# Mutating a minibinder against an SsuA/THI5-like domain-containing protein

The starting design was a helical minibinder of 71 residues, set against an SsuA/THI5-like domain-containing protein from Hyphomicrobiales (the sequence shown may be just one domain). Every structure and binding outcome here was computed, and none was measured in an assay.

Target sequence: MSIIRNLINAAFCGLALTATAAKAETLTVALGTDPAFISVYVAEQRGLFEKAGLDVKLLRMAQGGDAMDAVVAGQATFGIAADQTVMIRLARADIKPLAVVSESGTHLELISRPDIGDPSQIKKLGVIKGTVSEYAAVMLLKKYQLDHSAVILVPAGAPDLPALLQRGDVDAFFGWPPFNEQGRQQGGKTLLTSGDVGYVYTMWLSAQGEWLKTHQEEAKKFLAVVAEVNRDITTDRNAAAIDFQKATRMRAADTVPLIERLSFQTRDFSEADLVSFAGIADFLYEQKRTPQRIDIENYVQKGFFKE

Starting binder: MSYEEARRVLRDYLDDLRNGRRFRDVDDFLRYFFDPPEARELRSIYDYYERRYEGFTLEDFVRYYFSYYNF

Modelled complex:
Amino acid sequence: MSIIRNLINAAFCGLALTATAAKAETLTVALGTDPAFISVYVAEQRGLFEKAGLDVKLLRMAQGGDAMDAVVAGQATFGIAADQTVMIRLARADIKPLAVVSESGTHLELISRPDIGDPSQIKKLGVIKGTVSEYAAVMLLKKYQLDHSAVILVPAGAPDLPALLQRGDVDAFFGWPPFNEQGRQQGGKTLLTSGDVGYVYTMWLSAQGEWLKTHQEEAKKFLAVVAEVNRDITTDRNAAAIDFQKATRMRAADTVPLIERLSFQTRDFSEADLVSFAGIADFLYEQKRTPQRIDIENYVQKGFFKE
Amino acid sequence: MSYEEARRVLRDYLDDLRNGRRFRDVDDFLRYFFDPPEARELRSIYDYYERRYEGFTLEDFVRYYFSYYNF
């Protein structure tokens, strides 16, 4: 049995290498495991990448920052992460943002102590280091004309923020589920959202740049599959959540409320997006997080995705 | 918990697994790495995920949750 199987596998490998040497390689996609990444999990669970002729392997990370670090390290071809999260990493690797795959102004929330009536009462503001939480805090300060000397930004890991709020070590934090729900369960409240301060963050599909030079068709096929699933999610969130549960074991009933806070659409980068990204680039440069101000128009692949 | 502490815990846990060590359950893991106040906070986070994921394991918790600190 095993000797015959080994001989068949060797012959099949030879024929497969001959048949596939011209066209196929494994596409490793790094992404988080939470519902914000549902489109790719659902696409894989439904066999849609295989149907499109793509050999996709998912590299499951805790969140988009880890996914982009995997791209930087050469462990993944594609990474999925939000705008600021990708942008802070552009100086370290050849990364090409290809399209927006979702957006939200309500997923990222400002959770405050119950006695905070408006943002001017915040003195210590918790942020999740290296994420869109930091830029949402900047947009809050700008909108309410709050002095940086009067508001201390307290960078923390996302899991620490509810406890920091409960102890009074911060007056509020910008975060997302599950940390926002934990903050509310411990007596906090939603004061506002990132959209309320003018920040509708976008989630990007990004590719390793050297790979993209010779694999444009594969990247377009990948995006076409994601776009199909994003339309399906828009029509039936319950069906998508059931497939997400099969892929990740997260219960569909818990997934649906979370994905309702996101708009799953695949689209090109708009002029309004580029204005927002320029503001993020300024923030990152001013904070010495990038060695130069990122000219984001040199990185985003405008026109790569067409409806 | 600080970013350095979280990265150290993740590294030490993975080293323990590579060396054949296993933790009995999440409480065993939390008592090993954390003082009681921190362990209680982390247990609450673990419970949140456990309620929402079928068959959620300690390894799921460590690999996905603690990598938030891996910057």
């Amino acid at each position: 049995m095993s000797i015959i199987r080994n001989l068949i596998n060797a012959a099949f490998c030879g024929l497969a290498l001959t048949a596939t040497a011209a066209k196929a390689e494994t596409l490793t996609v790094a992404l988080g495991t939470d519902p914000a990444f549902i489109s790719v999990y659902v696409a894989e669970q439904r066999g849609l990448f295989e149907k499109a002729g793509l050999d996709v392997k998912l590299l499951r990370m805790a969140q988009g920052g880890d996914a982009m670090d995997a791209v930087v390290a050469g462990q993944a071809t594609f990474g999925i992460a939000a705008d600021q999260t990708v942008m802070i990493r552009l100086a370290r690797a050849d990364i090409k943002p290809l399209a927006v795959v979702s957006e939200s102004g309500t997923h990222l929330e400002l959770i405050s102590r119950p006695d905070i009536g408006d943002p001017s009462q915040i003195k210590k503001l918790g942020v999740i280091k290296g994420t869109v939480s930091e830029y949402a805090a900047v947009m809050l300060l700008k909108k309410y004309q709050l002095d940086h000397s009067a508001v201390i930004l307290v960078p923390a890991g996302a899991p620490d923020l509810p406890a920091l709020l409960q102890r009074g070590d911060v007056d509020a934090f910008f975060g997302w589920p599950p940390f926002n729900e934990q903050g509310r369960q411990q007596g906090g409240k939603t004061l506002l959202t990132s959209g309320d301060v003018g920040y509708v963050y976008t989630m990007w599909l990004s590719a390793q740049g050297e790979w993209l030079k010779t694999h444009q068709e594969e990247a377009k096929k990948f995006l076409a599959v994601v776009a199909e699933v994003n339309r399906d999610i828009t029509t039936d969130r319950n069906a998508a959540a059931i497939d997400f549960q099969k892929a990740t074991r997260m219960r569909a009933a818990d997934t649906v409320p979370l994905i309702e806070r996101l708009s799953f659409q695949t689209r090109d980068f708009s002029e309004a997006d580029l204005v927002s990204f320029a503001g993020i680039a300024d923030f990152l440069y001013e904070q010495k997080r990038t060695p130069q101000r990122i000219d984001i128009e040199n990185y985003v692949q405008k026109g790569f995705f067409k409806e | 918990m600080s970013y350095e502490e979280a990265r150290r815990v993740l590294r030490d846990y993975l080293d323990d697994l590579r060396n054949g060590r296993r933790f009995r359950d999440v409480d065993d893991f939390l008592r090993y790495f954390f003082d009681p106040p921190e362990a209680r906070e982390l247990r609450s986070i673990y419970d949140y995920y456990e309620r929402r994921y079928e068959g959620f394991t300690l390894e799921d918790f460590v690999r996905y949750y603690f990598s938030y600190y891996n910057f």

The binder sat mainly on its third and fourth helices and the loop between them. Helix 3 ran past the target's Ala163, Pro178 and Gln182, with salt bridges from binder Glu41 to target Arg167 and from binder Arg52 to target Asp254. The loop followed target Arg249 to Arg251, while tyrosines on helix 4 gathered around target Pro159. Each step was made on the best design so far, initially this one.

## Step 1: tyrosine 3 to phenylalanine and tyrosine 65 to lysine

Judged against the starting design, this variant's predicted hold was looser. Binder Tyr3 had rested against target Lys129 and Gly157, hydrogen-bonding to the glycine's backbone, and binder Tyr65 had covered target Pro159. Phenylalanine lacks the hydroxyl for that bond, and lysine offers proline no ring to lie against. Either loss could have mattered, but the variant could not be placed reliably, and it was dropped.

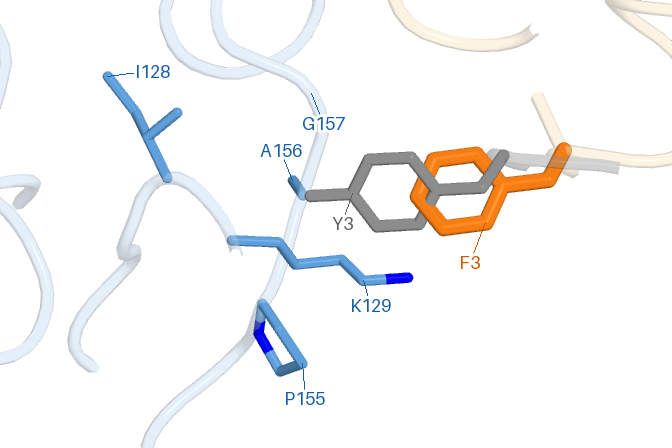
Tyrosine 3 (gray) to phenylalanine (orange), with target residues including Lys129, Pro155 and Gly157 in blue. These views use one predicted model apiece and draw its polar contacts as dashes; only those that persist from model to model count as bonds in the text.

## Step 2: arginine 52 to tyrosine and glutamate 54 to proline

With these mutations, the binder was predicted to grip the target worse. Besides its salt bridge, binder Arg52 had paired backbones with target Arg251. Binder Glu54 had done likewise with target Arg249 and hydrogen-bonded to target Gln245. Tyrosine removes the charge, and proline has no backbone NH to donate, so both were plausible culprits. No dependable pose emerged, and neither was kept.

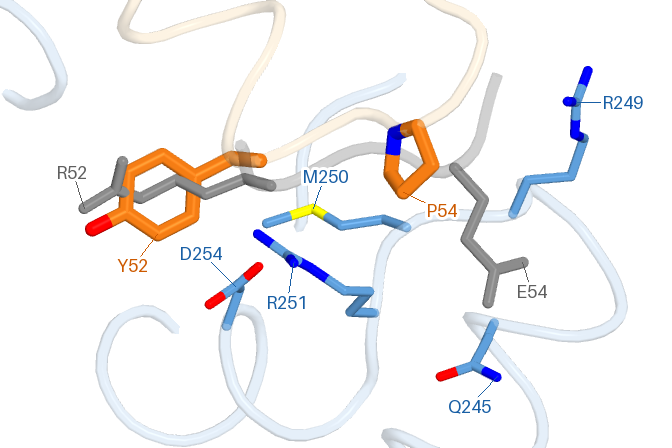
Arginine 52 to tyrosine and glutamate 54 to proline, near target Gln245, Arg249, Arg251 and Asp254.

## Step 3: glutamate 54 to arginine

Predicted binding deteriorated after this single mutation. The model no longer settled on a bound arrangement, so the explanation is an inference. Binder Glu54 had bonded to target Gln245 close to the target's Arg249 and Arg251, surroundings that probably suit an acid better than another long, positive side chain. Glutamate stayed.

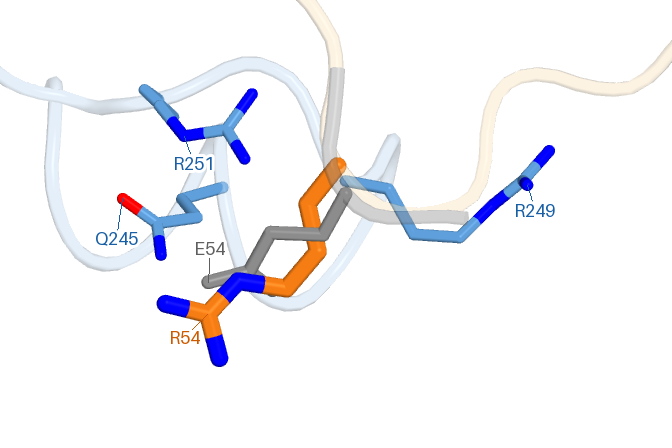
Glutamate 54 to arginine, laid onto the earlier pose beside target Gln245, Arg249 and Arg251.

## Step 4: glutamate 41 to serine

This variant was expected to bind about as avidly as the best design so far. Binder Glu41 had touched target Ala163 and paired with target Arg167, whereas the short serine made no lasting contact. Elsewhere the binder's loop lost some packing, and its Asn70 gained a hydrogen bond to target Asp66. The salt bridge therefore looked dispensable here, but serine offered no advantage and was not adopted.

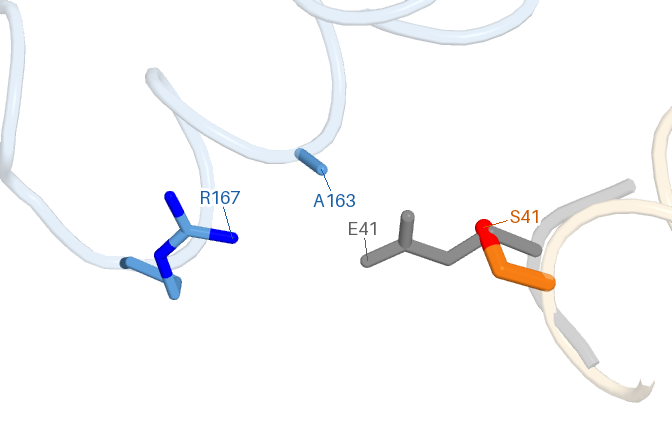
Glutamate 41 to serine, with target Ala163 and Arg167.

## Step 5: tyrosine 53 to phenylalanine

The prediction for this mutation was a probable wash. Either ring lay against target Arg249 and Met250, which suggests that the hydroxyl of binder Tyr53 contributed little. The design kept its tyrosine.

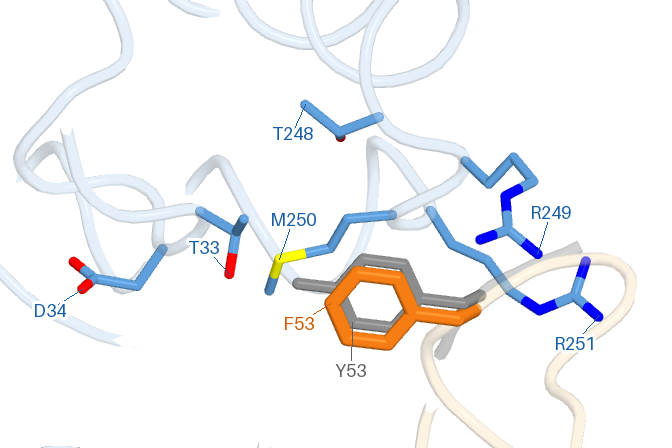
Tyrosine 53 to phenylalanine, among target residues including Thr33, Arg249 and Met250.

## Step 6: isoleucine 45 to valine

Per the model, binding moved neither up nor down to speak of. Binder Ile45 had leaned on target Gln182, which valine, a carbon smaller, only grazed. Meanwhile binder Phe71 picked up target Thr131. The weakened contact may have been minor or compensated for, and isoleucine was retained.

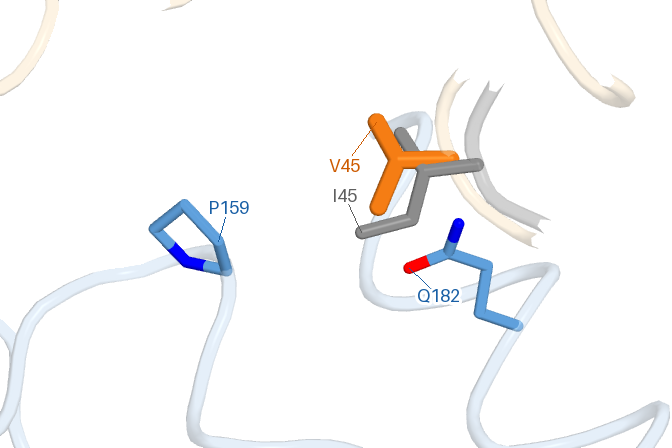
Isoleucine 45 to valine, beside target Pro159 and Gln182.

## Step 7: serine 2 to threonine

Against the best design so far, the computed hold was neither firmer nor looser. Neither side chain engaged the target steadily. Next door, binder Met1 lost its backbone hydrogen bond to target Asp160 at no evident cost, hinting that the very start of the chain carried little load. The mutation was left behind.

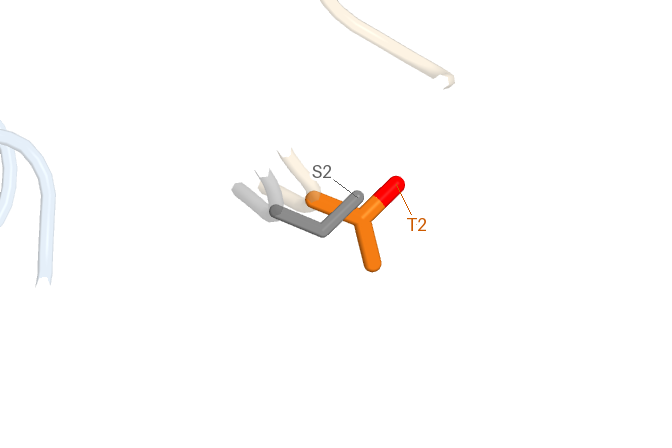
Serine 2 to threonine, with no target residue near enough to draw.

## Step 8: isoleucine 45 to leucine and glutamate 54 to serine

With this pair, the modelled binder gripped the target worse. Its position became too uncertain to read new contacts. Leucine reshaped the side chain that had met target Gln182, while serine removed the charge at binder position 54 and may have been too short to reach target Gln245. Step 3 makes the loss of Glu54 a reasonable suspect, without clearing the leucine. Both were discarded.

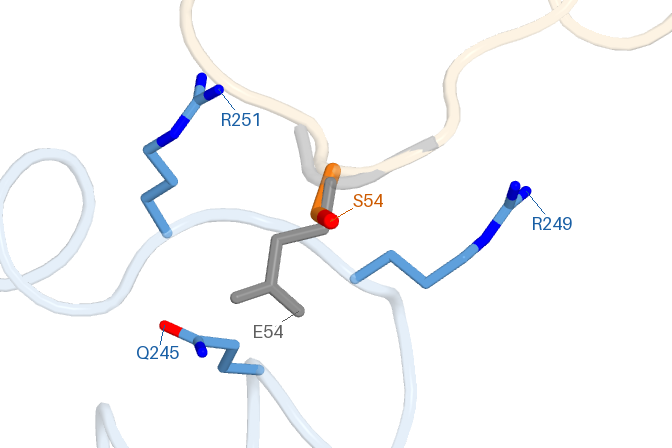
Glutamate 54 to serine, near target Gln245, Arg249 and Arg251.

## Step 9: aspartate 60 to glutamine and tyrosine 69 to phenylalanine

Computed binding deteriorated after these mutations. Binder Asp60 had formed a salt bridge with target Arg249, and binder Tyr69 had lain over target Pro159 and Asp160, hydrogen-bonding to the latter. Both swaps look mild, yet one removes a charge and the other a hydroxyl that had a partner. Their effects could not be separated, no trustworthy pose came back, and neither went forward.

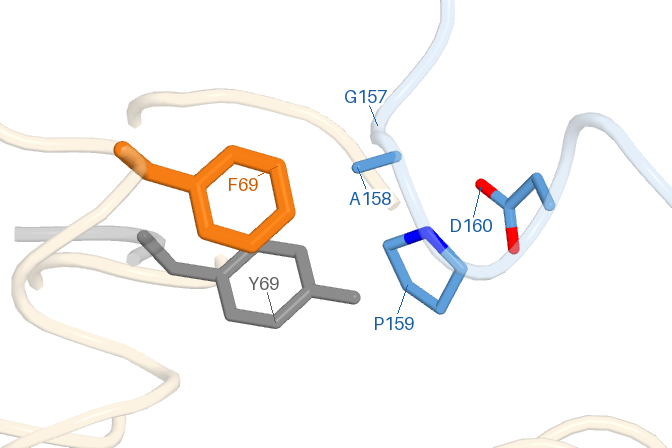
Tyrosine 69 to phenylalanine, alongside target Gly157 to Asp160.

## Step 10: glutamate 50 to glutamine and arginine 52 to glutamate

The prediction here was a probable impairment. Binder Glu50 had only brushed target Arg251, whereas binder Arg52 had paired with target Asp254. A glutamate at 52 would face a like charge, and neutralizing position 50 might weaken a loose attraction. Without a well-defined complex, both ideas remained guesses, and the pair was set aside.

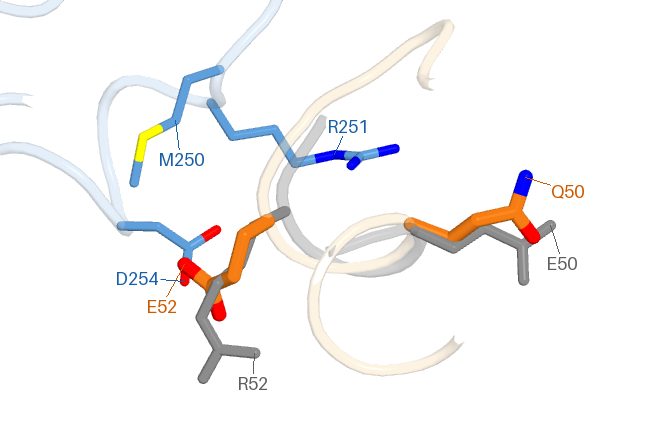
Glutamate 50 to glutamine and arginine 52 to glutamate, laid onto the earlier pose by target Met250, Arg251 and Asp254.

## Step 11: isoleucine 45 to glutamate and glutamate 54 to leucine

Per the model, binding moved downward. The binder again found no convincing placement. Glutamate put a charge where a nonpolar side chain had met target Gln182, and leucine's side chain could not hydrogen-bond to target Gln245. Every variant lacking binder Glu54 had now fared worse, although only step 3 isolated that position. The starting design remained the best so far.

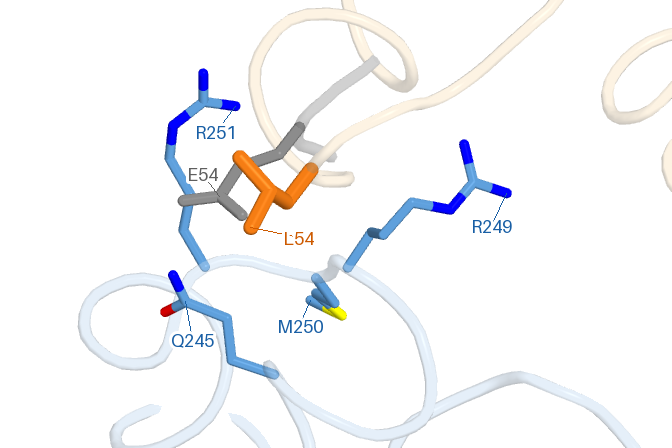
Glutamate 54 to leucine, laid onto the earlier pose near target Gln245 and Arg249 to Arg251.

## Step 12: arginine 52 to leucine and phenylalanine 71 to isoleucine

Judged against the best design so far, the predicted hold was far firmer. Binder Leu52 gave up the salt bridge but still touched target Asp254, kept the backbone bond to target Arg251, and added contact with target Pro178. Binder Ile71 settled against target Lys129, where phenylalanine had merely skimmed target Gln63.

Helix 3 also changed partners. Binder Tyr49 moved from target Pro178 to Pro159 and Phe179, and binder Ile45 reached target Asp160, while binder Tyr48 and Met1 let go of target Glu181 and Asp160, respectively. A compact hydrophobic residue beside the proline ring may have seated the helix better, though this step alone could not divide the credit. Both mutations were carried forward.

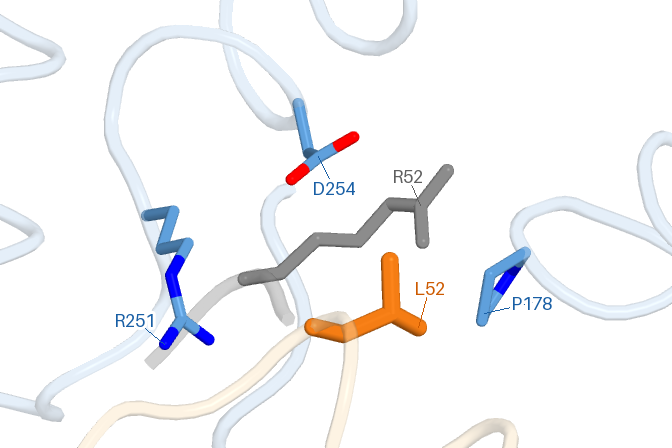
Arginine 52 to leucine, with target Pro178, Arg251 and Asp254.

## Step 13: glutamate 41 to arginine and tyrosine 53 to phenylalanine

With these mutations, the binder was predicted to grip worse than the step 12 design. Binder Glu41 had sat between opposite target charges, bridging to Arg167 while lying close to Asp160. Arginine reversed that arrangement, pairing with Asp160 but facing Arg167. Either ring at binder position 53 touched target Met250. Since that swap had been neutral in step 5, albeit in an earlier design, the charge reversal was the likelier cause. Neither mutation was kept.

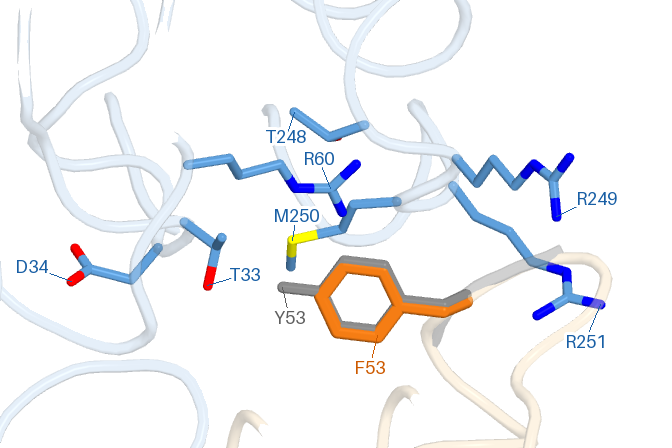
Tyrosine 53 to phenylalanine, among target residues including Arg60, Arg249 and Met250.

## Step 14: arginine 63 to isoleucine

Predicted binding improved after this mutation. Binder Arg63 had hydrogen-bonded to the backbone of target Arg60. Isoleucine instead nestled against Leu7 and Ile8 on the target's N-terminal helix, and binder Leu10 gained contact with target Phe12. Covering that greasy surface was apparently worth more than the polar bond it replaced. Ile63 joined Leu52 and Ile71 in the best design so far.

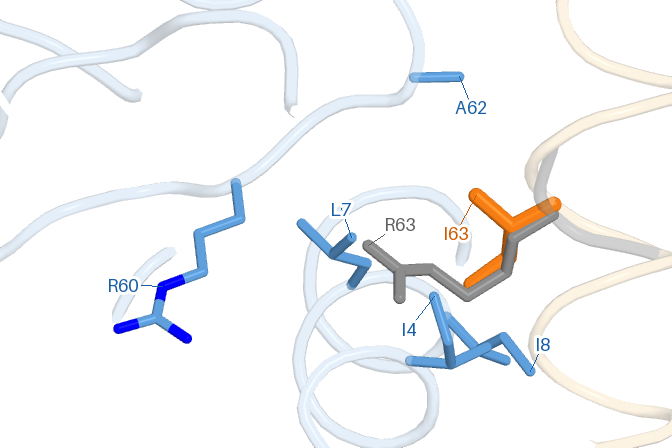
Arginine 63 to isoleucine, near target Ile4, Leu7, Ile8 and Arg60.

## Step 15: methionine 1 to phenylalanine and arginine 51 to isoleucine

This variant was expected to bind far less avidly than the best design so far. Locally, little changed: binder position 1 lost a glancing touch on target Asp160, and position 51 kept its backbone bond to target Arg251. Farther away, binder Leu10, Tyr64 and Ile71 lost their respective contacts with target Phe12, Thr33 and Lys129. Those losses may account for the drop, but the local contacts did not reveal what triggered them. Both mutations were rejected.

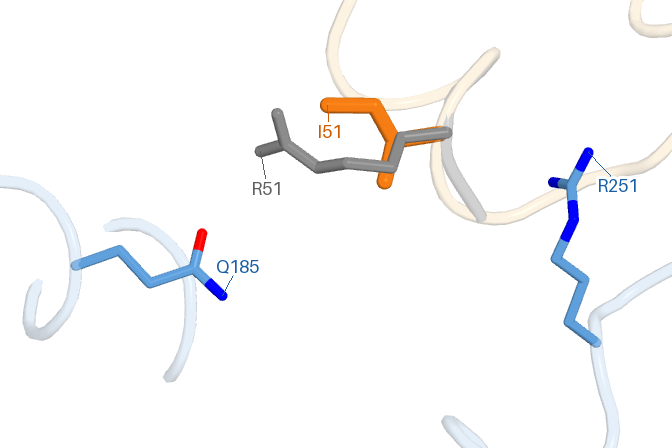
Arginine 51 to isoleucine, beside target Gln185 and Arg251.

## Step 16: leucine 52 to arginine

The prediction for this reversion was a probable impairment, and a large one. Binder Arg52 kept the backbone bond to target Arg251 and touched target Asp254, but lost target Pro178 without recovering the original salt bridge. The pose shifted, and despite some gains elsewhere, binder Tyr3, Leu10 and Ile45 came away from target Pro155, Phe12 and Asp160. This isolated Leu52 as an important contributor in this design, and it stayed.

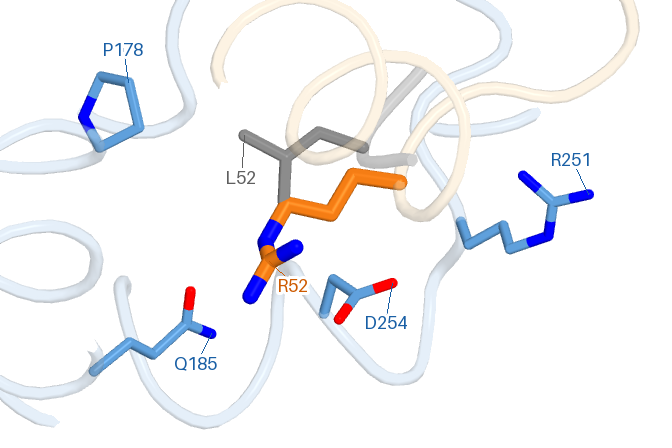
Leucine 52 to arginine, with target Pro178, Gln185, Arg251 and Asp254.

## The final design and what the target favors

The overall best was the step 14 design, predicted to bind far better than the start. It carried arginine 52 to leucine, arginine 63 to isoleucine and phenylalanine 71 to isoleucine.

Final binder: MSYEEARRVLRDYLDDLRNGRRFRDVDDFLRYFFDPPEARELRSIYDYYERLYEGFTLEDFVIYYFSYYNI

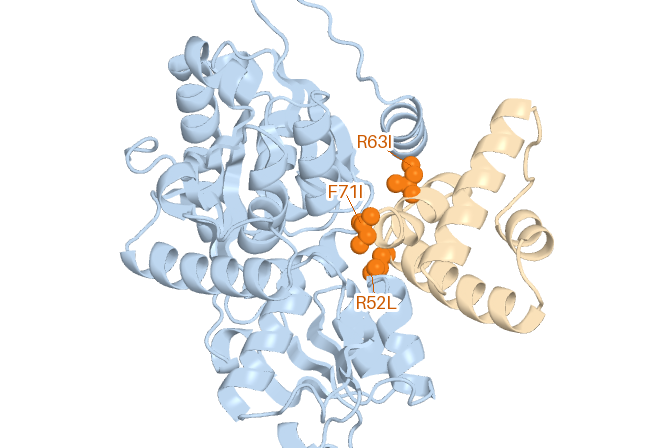
The final complex, with the target pale blue, the binder pale orange and the side chains that differ from the start as orange spheres.

The predictions favored aliphatic side chains over arginine at two binder positions: leucine at 52, against target Pro178, and isoleucine at 63, against target Leu7 and Ile8. They also favored glutamate at binder position 54, bonded to target Gln245, in a loop whose backbone engaged target Arg249 and Arg251.

Binder tyrosines 3, 48, 49, 65, 68 and 69 covered the target's Pro155 to Asp160 stretch and the area around its Pro178, while binder Asp60 paired with target Arg249 and binder Ile71 met target Lys129. These look worth preserving, though none was tested alone. The starting binder tolerated threonine at 2, serine at 41, valine at 45 and phenylalanine at 53.

The predictions argued most clearly against arginine at binder positions 52, 54 and 63. Less directly, because the mutations came in pairs, they discouraged other replacements of Glu54, arginine at 41, stripping the hydroxyls from Tyr3 or Tyr69, and combining phenylalanine at 1 with isoleucine at 51.